Biochemist: The target is the copper chaperone PCu(A)C from Chloroflexota: MKRTVILLLSVMFLLGACGNKEGMEVSDIWARTSTQGTNSAVYFVIQNHTGMTDELIGAASDSAEAVEIHESRMEGDVMTMSRVSSVVLDPAAKVEFTPGGLHIMLVNLKQDLKAGDEIQVTLQFKNSPDITLTATAREATEMNMNN

The starting binder is a nanobody: QVQLVESGGGPVEAGGSLRLSCAASGRTFEILAMAWFRQAPGKEREFLSVLFVVSDLPSIADSVKGRFTMSRDPAKITVYLQMNGLKPEDTAVYYCAASRSGILKLSKIEELMDDWGQGTQVTVSS

This is the structural model for those sequences.
Amino acid sequence: MKRTVILLLSVMFLLGACGNKEGMEVSDIWARTSTQGTNSAVYFVIQNHTGMTDELIGAASDSAEAVEIHESRMEGDVMTMSRVSSVVLDPAAKVEFTPGGLHIMLVNLKQDLKAGDEIQVTLQFKNSPDITLTATAREATEMNMNN
Amino acid sequence: QVQLVESGGGPVEAGGSLRLSCAASGRTFEILAMAWFRQAPGKEREFLSVLFVVSDLPSIADSVKGRFTMSRDPAKITVYLQMNGLKPEDTAVYYCAASRSGILKLSKIEELMDDWGQGTQVTVSS
Repeated sequence: MKRTVILLLSVMFLLGACGNKEGMEVSDIWARTSTQGTNSAVYFVIQNHTGMTDELIGAASDSAEAVEIHESRMEGDVMTMSRVSSVVLDPAAKVEFTPGGLHIMLVNLKQDLKAGDEIQVTLQFKNSPDITLTATAREATEMNMNN
Repeated sequence: QVQLVESGGGPVEAGGSLRLSCAASGRTFEILAMAWFRQAPGKEREFLSVLFVVSDLPSIADSVKGRFTMSRDPAKITVYLQMNGLKPEDTAVYYCAASRSGILKLSKIEELMDDWGQGTQVTVSS
């Protein structure tokens, strides 16, 4: 209530510019560049400030034919990349979506996604309202090739 | 519906380097992984490296680790094999392959490939 009044009074700049400490905080959101008809990915860091355990259960974007939560990993001599149904978000825990780990897969891009292009990504939660974010496309940083 | 085209092969002196490219086209959203193999004359096809295209997380065969590296073009479905310190025993036809599988047991990797390129010849002179 008091913070809502402060938000209205400072609407121009401060509290609307970034996530606040009272909800799902999403930072460093970006999308991998790719071409129409291929897959790409969205990466970010998410932290749950709601005070209760929640789950990321899905995502949406009109930039792709389908949008899925995936996780990549290597265990022994088995490489996997699989869809996951949800990602648990404990209070205050940071969960990273990074190349080589968790990511939002954009399946079958509807248009080229070039460096600097922006797309809308909606994150869907079990217990919290949807959050729509703008991801800026950039070329992926080089993965560490040393094994 | 997926086509793979390798390029960058050719003759090279021992100790030299080459970079192979493999461009994918067609229904490339079906591709989850891309891989490099080679086949020397009279030998079975040998696995060299694989990555999931979206994750760009390569695995390299022990026989070439330290000399060969695999990477992906940041903007398109093209993978590279950088080959350094080439030896005459690296003479082979090099193949690009793609898989629709999200589970890749490396000891069985060849049979998990769904699409293959036609190959590019690498010849290392002594």

With each chain numbered sequentially, where do they meet?

Structural biologist: In the model, CDR1 lies against the target's G37–N39 loop, CDR2 covers a patch including target M79, M81 and M105, and CDR3 pairs its backbone with target residues D77–M81. All structures and effects here are computed, not measured.

Biochemist: What does S55A in CDR2 do?

Structural biologist: It is predicted to be neutral. Serine only grazes target R32, S72, P99 and G100, and alanine still grazes S72 and G100, so the hydroxyl seems to contribute little here. The starting design remains the parent, the best so far on which each variant is built.

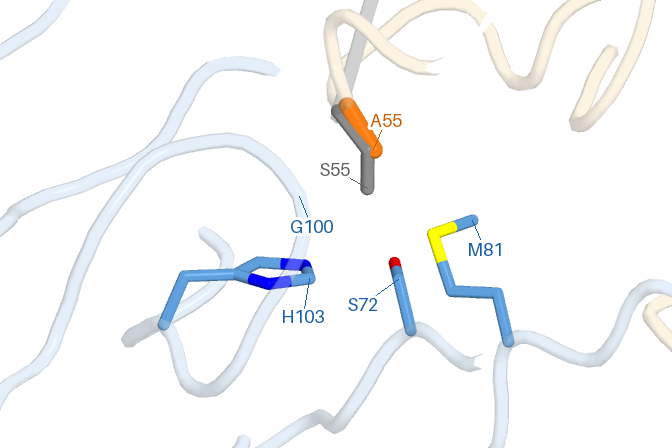
S55A beside target S72, G100 and H103, with the old side chain gray, the new one orange and target residues blue. Throughout, dashed lines are the polar contacts of just the one model drawn; the description keeps to bonds found in a majority of the models.

Biochemist: What about T28W and L32M in CDR1, together with G102Q and S107R in CDR3?

Structural biologist: Predicted binding is much weaker. In the parent, T28 hydrogen-bonds to the backbone of target G37, L32 and G102 engage target M81, and S107 skims target D77. The variant cannot be placed reliably, so no single substitution can be blamed.

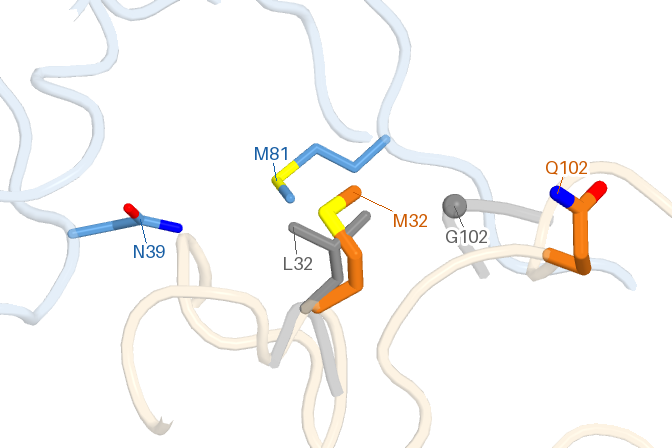
L32M and G102Q overlaid on the parent's pose, near target N39 and M81.

Biochemist: And L104Q in CDR3?

Structural biologist: It is strongly disfavored by the calculation. Both residues make the same backbone hydrogen bond with target M79, so the contacts don't explain the loss. A polar amide may suit the neighborhood of that methionine poorly.

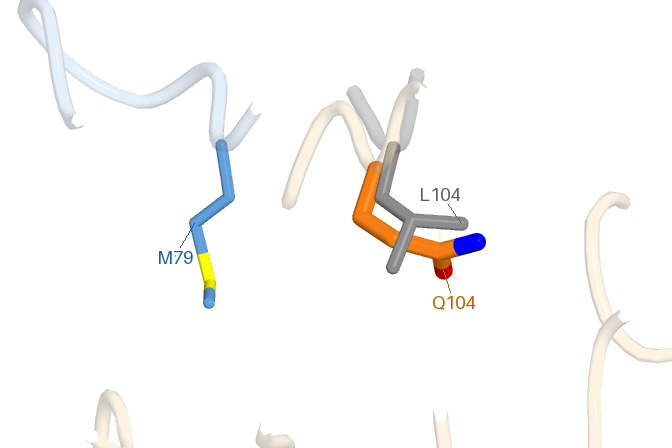
L104Q beside target M79.

Biochemist: What if D56E lengthens the acidic side chain in CDR2?

Structural biologist: That is predicted to improve binding, and the variant becomes the parent. Like aspartate, glutamate only brushes target R32, though it also reaches target A140. The benefit may come through its neighbors: binder S55 gains a backbone hydrogen bond with target G100, and binder L57 settles against target S72 and M79.

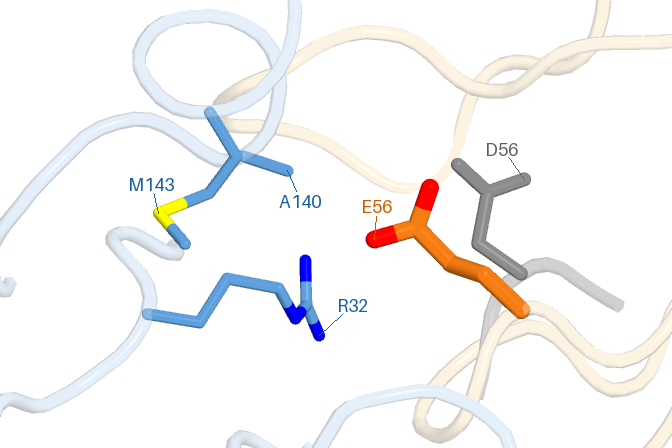
D56E with target R32, A140 and M143.

Biochemist: How does L57M fare next door?

Structural biologist: Predicted binding is about the same, so leucine stays. Leucine rests against target S72, R73 and M79, whereas methionine keeps only a light contact with M79. That packing appears dispensable here.

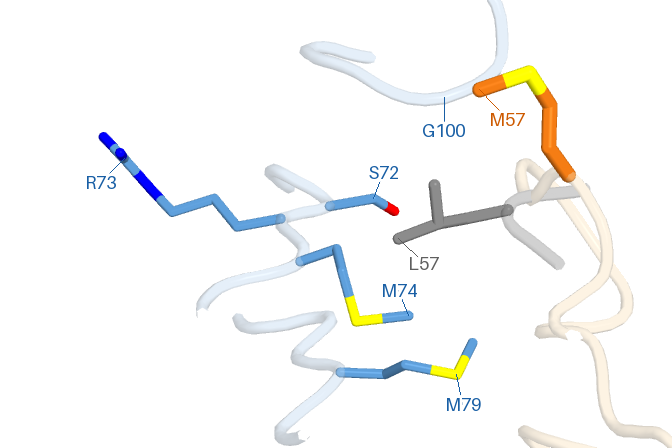
L57M near target S72, R73 and M79.

Biochemist: What about T28L in CDR1?

Structural biologist: The calculation favors it, and it is carried forward. In this parent, threonine hardly reaches target G37 and T38. Leucine packs against T38, plausibly using that residue's methyl group as a nonpolar surface. Binder framework residue D73 also gains a backbone hydrogen bond to target R32.

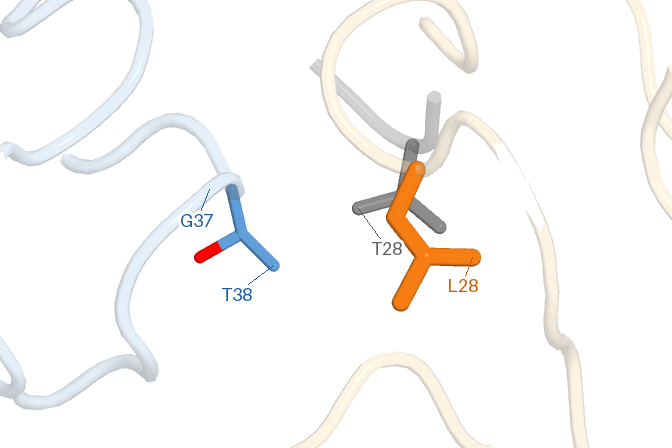
T28L beside target G37 and T38.

Biochemist: Suppose S55T, L57M and P58Q in CDR2 come with I103T in CDR3?

Structural biologist: Predicted binding is stronger, and all four enter the parent. Position 55 trades hydrogen bonds with target S72 and G100 for packing against target H103. M57 keeps leucine's contacts with target S72 and R73 but meets M74 instead of M79. Position 58 stays peripheral, position 103 still lies against target T80, and binder V54 loses a backbone hydrogen bond to target Y43. The credit belongs to the set, since no variant isolates its source.

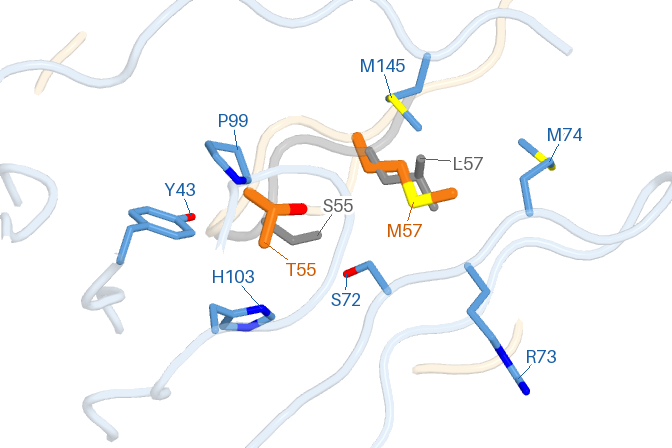
L57M and S55T with target S72, R73, M74 and H103.

Biochemist: V54I adds one carbon in CDR2. What happens?

Structural biologist: It is predicted to impair binding. Valine nestles among target N39, S40, A41 and M105, while isoleucine keeps only the first two. Binder R72 also loses its hydrogen bond to target S34. The larger side chain probably fits this spot less well.

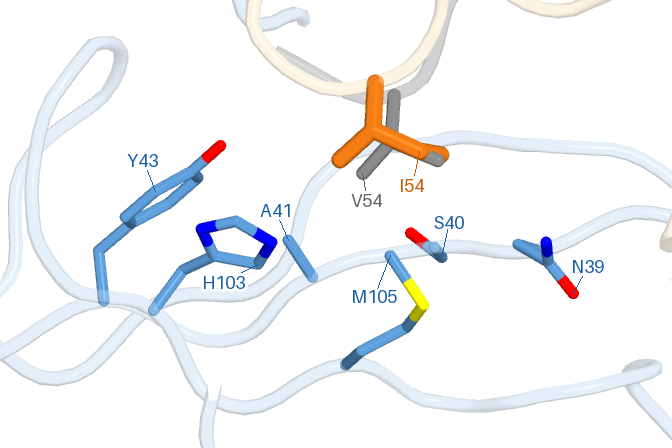
V54I among target N39, S40, A41 and M105.

Biochemist: And alanine at 55 in this parent, T55A?

Structural biologist: Here it is predicted to be deleterious. Alanine gains a backbone hydrogen bond with target G100 but gives up threonine's packing against target H103, and binder D73 loses its bond to target R32. Alanine was tolerated earlier, perhaps because the starting serine had no such packing to lose.

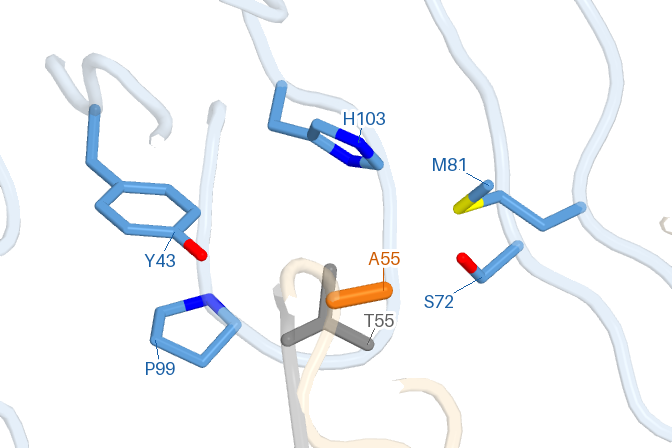
T55A near target Y43, S72 and H103.

Biochemist: What does F52M do in CDR2?

Structural biologist: The calculation has no clear preference, so phenylalanine stays. Its ring spans target M79, T80 and M81, while methionine covers only M79. Binder M57 shifts from target M74 to M79, which may compensate.

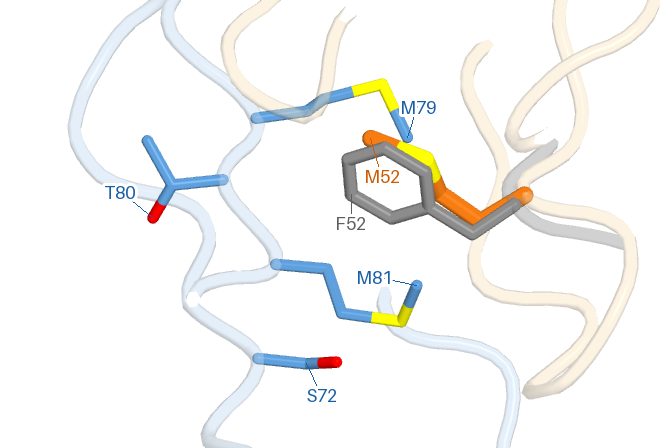
F52M with target M79, T80 and M81.

Biochemist: What if E56Q removes the charge at 56?

Structural biologist: Predicted binding is weaker. In the current parent, E56 forms a salt bridge with target R32, whereas glutamine merely leans against it. Binder D73 and A75 also lose backbone hydrogen bonds to target R32 and S34. Taken with D56E, this suggests that both reach and charge matter.

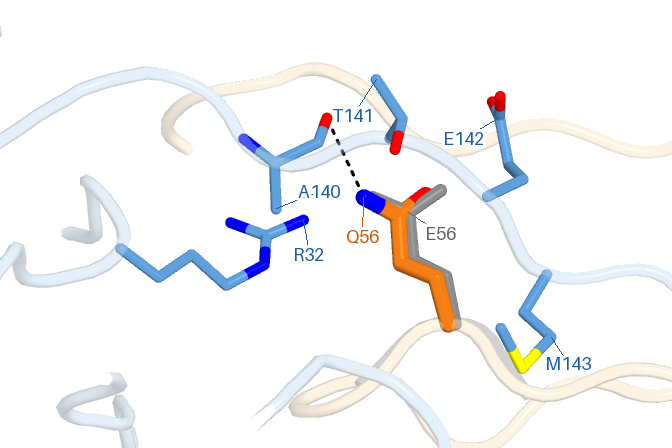
E56Q near target R32, A140 and E142.

Biochemist: How about tryptophan at 55, T55W?

Structural biologist: It is predicted to impair binding severely. Tryptophan leaves target H103 for S72, M79 and M81. Meanwhile, binder V50, F52 and V54 lose contacts with target M79, T80 and S40, respectively, and binder E56 approaches the similarly charged target E142. The bulky ring seems to make its own contacts at the expense of the surrounding loop.

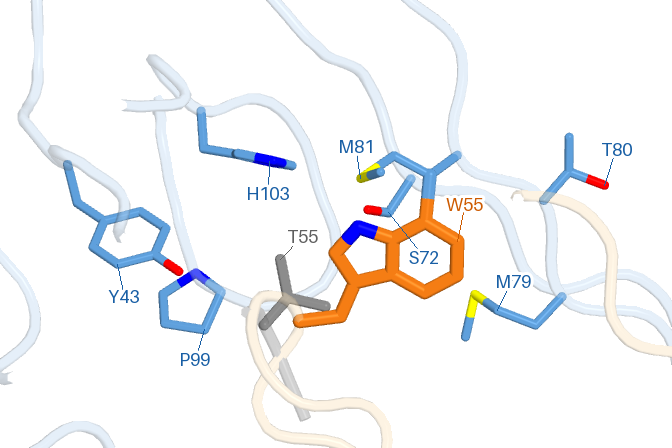
T55W with target S72, M79, M81 and H103.

Biochemist: And L106F in CDR3?

Structural biologist: That is predicted to be neutral and isn't kept. Phenylalanine preserves leucine's backbone bond and packing with target D77 and adds target M74 and M79. However, binder S107 loses a hydrogen bond to D77, possibly cancelling the gain.

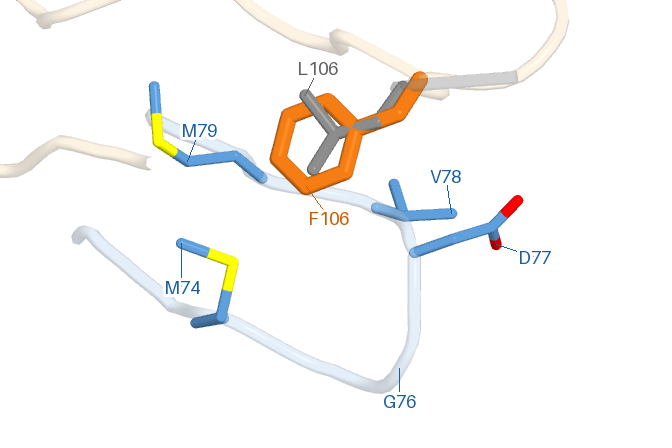
L106F beside target M74, D77 and M79.

Biochemist: F29Y puts a hydroxyl on the CDR1 ring. What follows?

Structural biologist: Predicted binding is essentially unchanged, as is the parent. Either residue lies against target T38 and N108 and hydrogen-bonds through its backbone to target G37 and N39. The hydroxyl finds no evident partner.

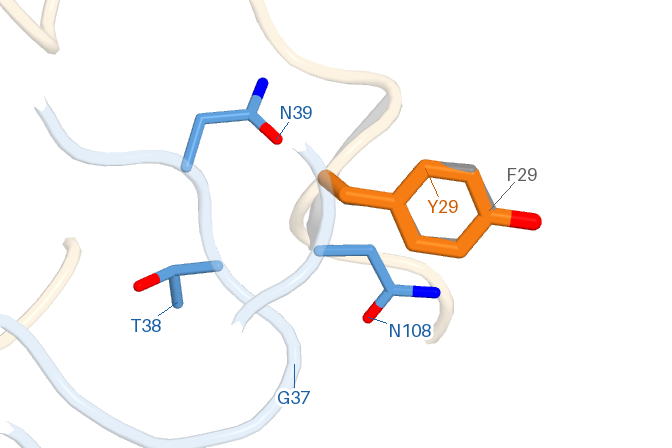
F29Y with target G37, T38, N39 and N108.

Biochemist: What about S107R alone in CDR3?

Structural biologist: It is neither favored nor disfavored by the calculation, so serine remains. Arginine exchanges serine's hydrogen bonds to target D77 for packing and a salt bridge, apparently an even trade. This hints that it was not, by itself, the problem in the earlier combination.

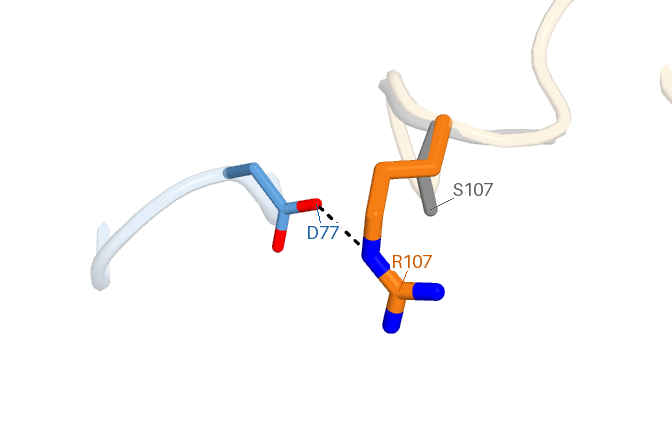
S107R beside target D77.

Biochemist: How does V54L do in CDR2?

Structural biologist: The calculation disfavors it. Leucine keeps valine's packing partners, adds target M81 and makes a backbone hydrogen bond to target R32. Yet binder T55 comes away from target H103, and binder R72 and D73 lose their bonds to target S34 and R32. As with isoleucine, extra bulk seems to disturb contacts elsewhere.

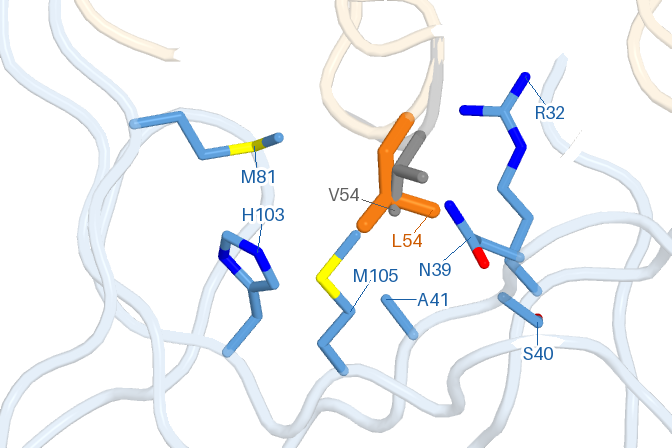
V54L among target R32, N39, M81, H103 and M105.

Biochemist: And L104V in CDR3?

Structural biologist: It is predicted to be deleterious. The backbone bond with target M79 survives, but binder V54 loses target M105, and the framework's hydrogen bonds around binder P74 and A75 rearrange. Since glutamine also fares poorly, leucine's size and nonpolar character may both count.

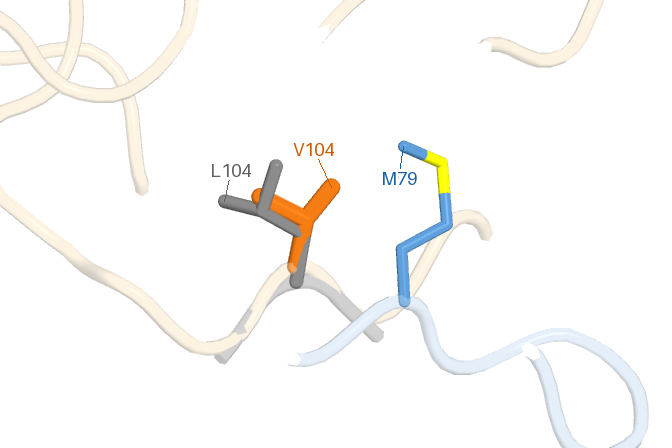
L104V beside target M79.

Biochemist: Which design is best overall?

Structural biologist: The one carrying T28L, S55T, D56E, L57M, P58Q and I103T. Its predicted binding is far stronger than the starting design's, and its interface is modelled with confidence.

Its sequence is: QVQLVESGGGPVEAGGSLRLSCAASGRLFEILAMAWFRQAPGKEREFLSVLFVVTEMQSIADSVKGRFTMSRDPAKITVYLQMNGLKPEDTAVYYCAASRSGTLKLSKIEELMDDWGQGTQVTVSS

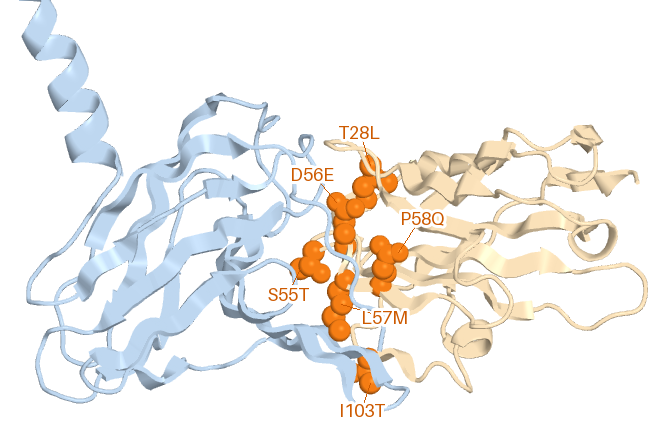
The whole final complex, with the target pale blue, the binder pale orange and side chains that differ from the start as orange spheres.

Biochemist: So what does this target want from a binder?

Structural biologist: The predictions favor a closely fitted CDR2: a compact valine at 54 against target N39–A41 and M105, threonine at 55 against target H103, and glutamate at 56 facing target R32. In CDR1 they favor leucine at 28 beside target T38 and accept phenylalanine or tyrosine at 29. In CDR3 they favor leucine at 104, within the backbone pairing to target D77, M79 and M81. Binder positions 52, 57, 106 and 107 tolerate the alternatives tried singly.

They disfavor extra bulk at 54, replacing T55 with alanine or tryptophan, removing the charge at 56, and a polar or shorter side chain at 104. Several disfavored variants also lose framework hydrogen bonds to target R32 or S34, so a new contact is best judged alongside what the rest of the interface gives up.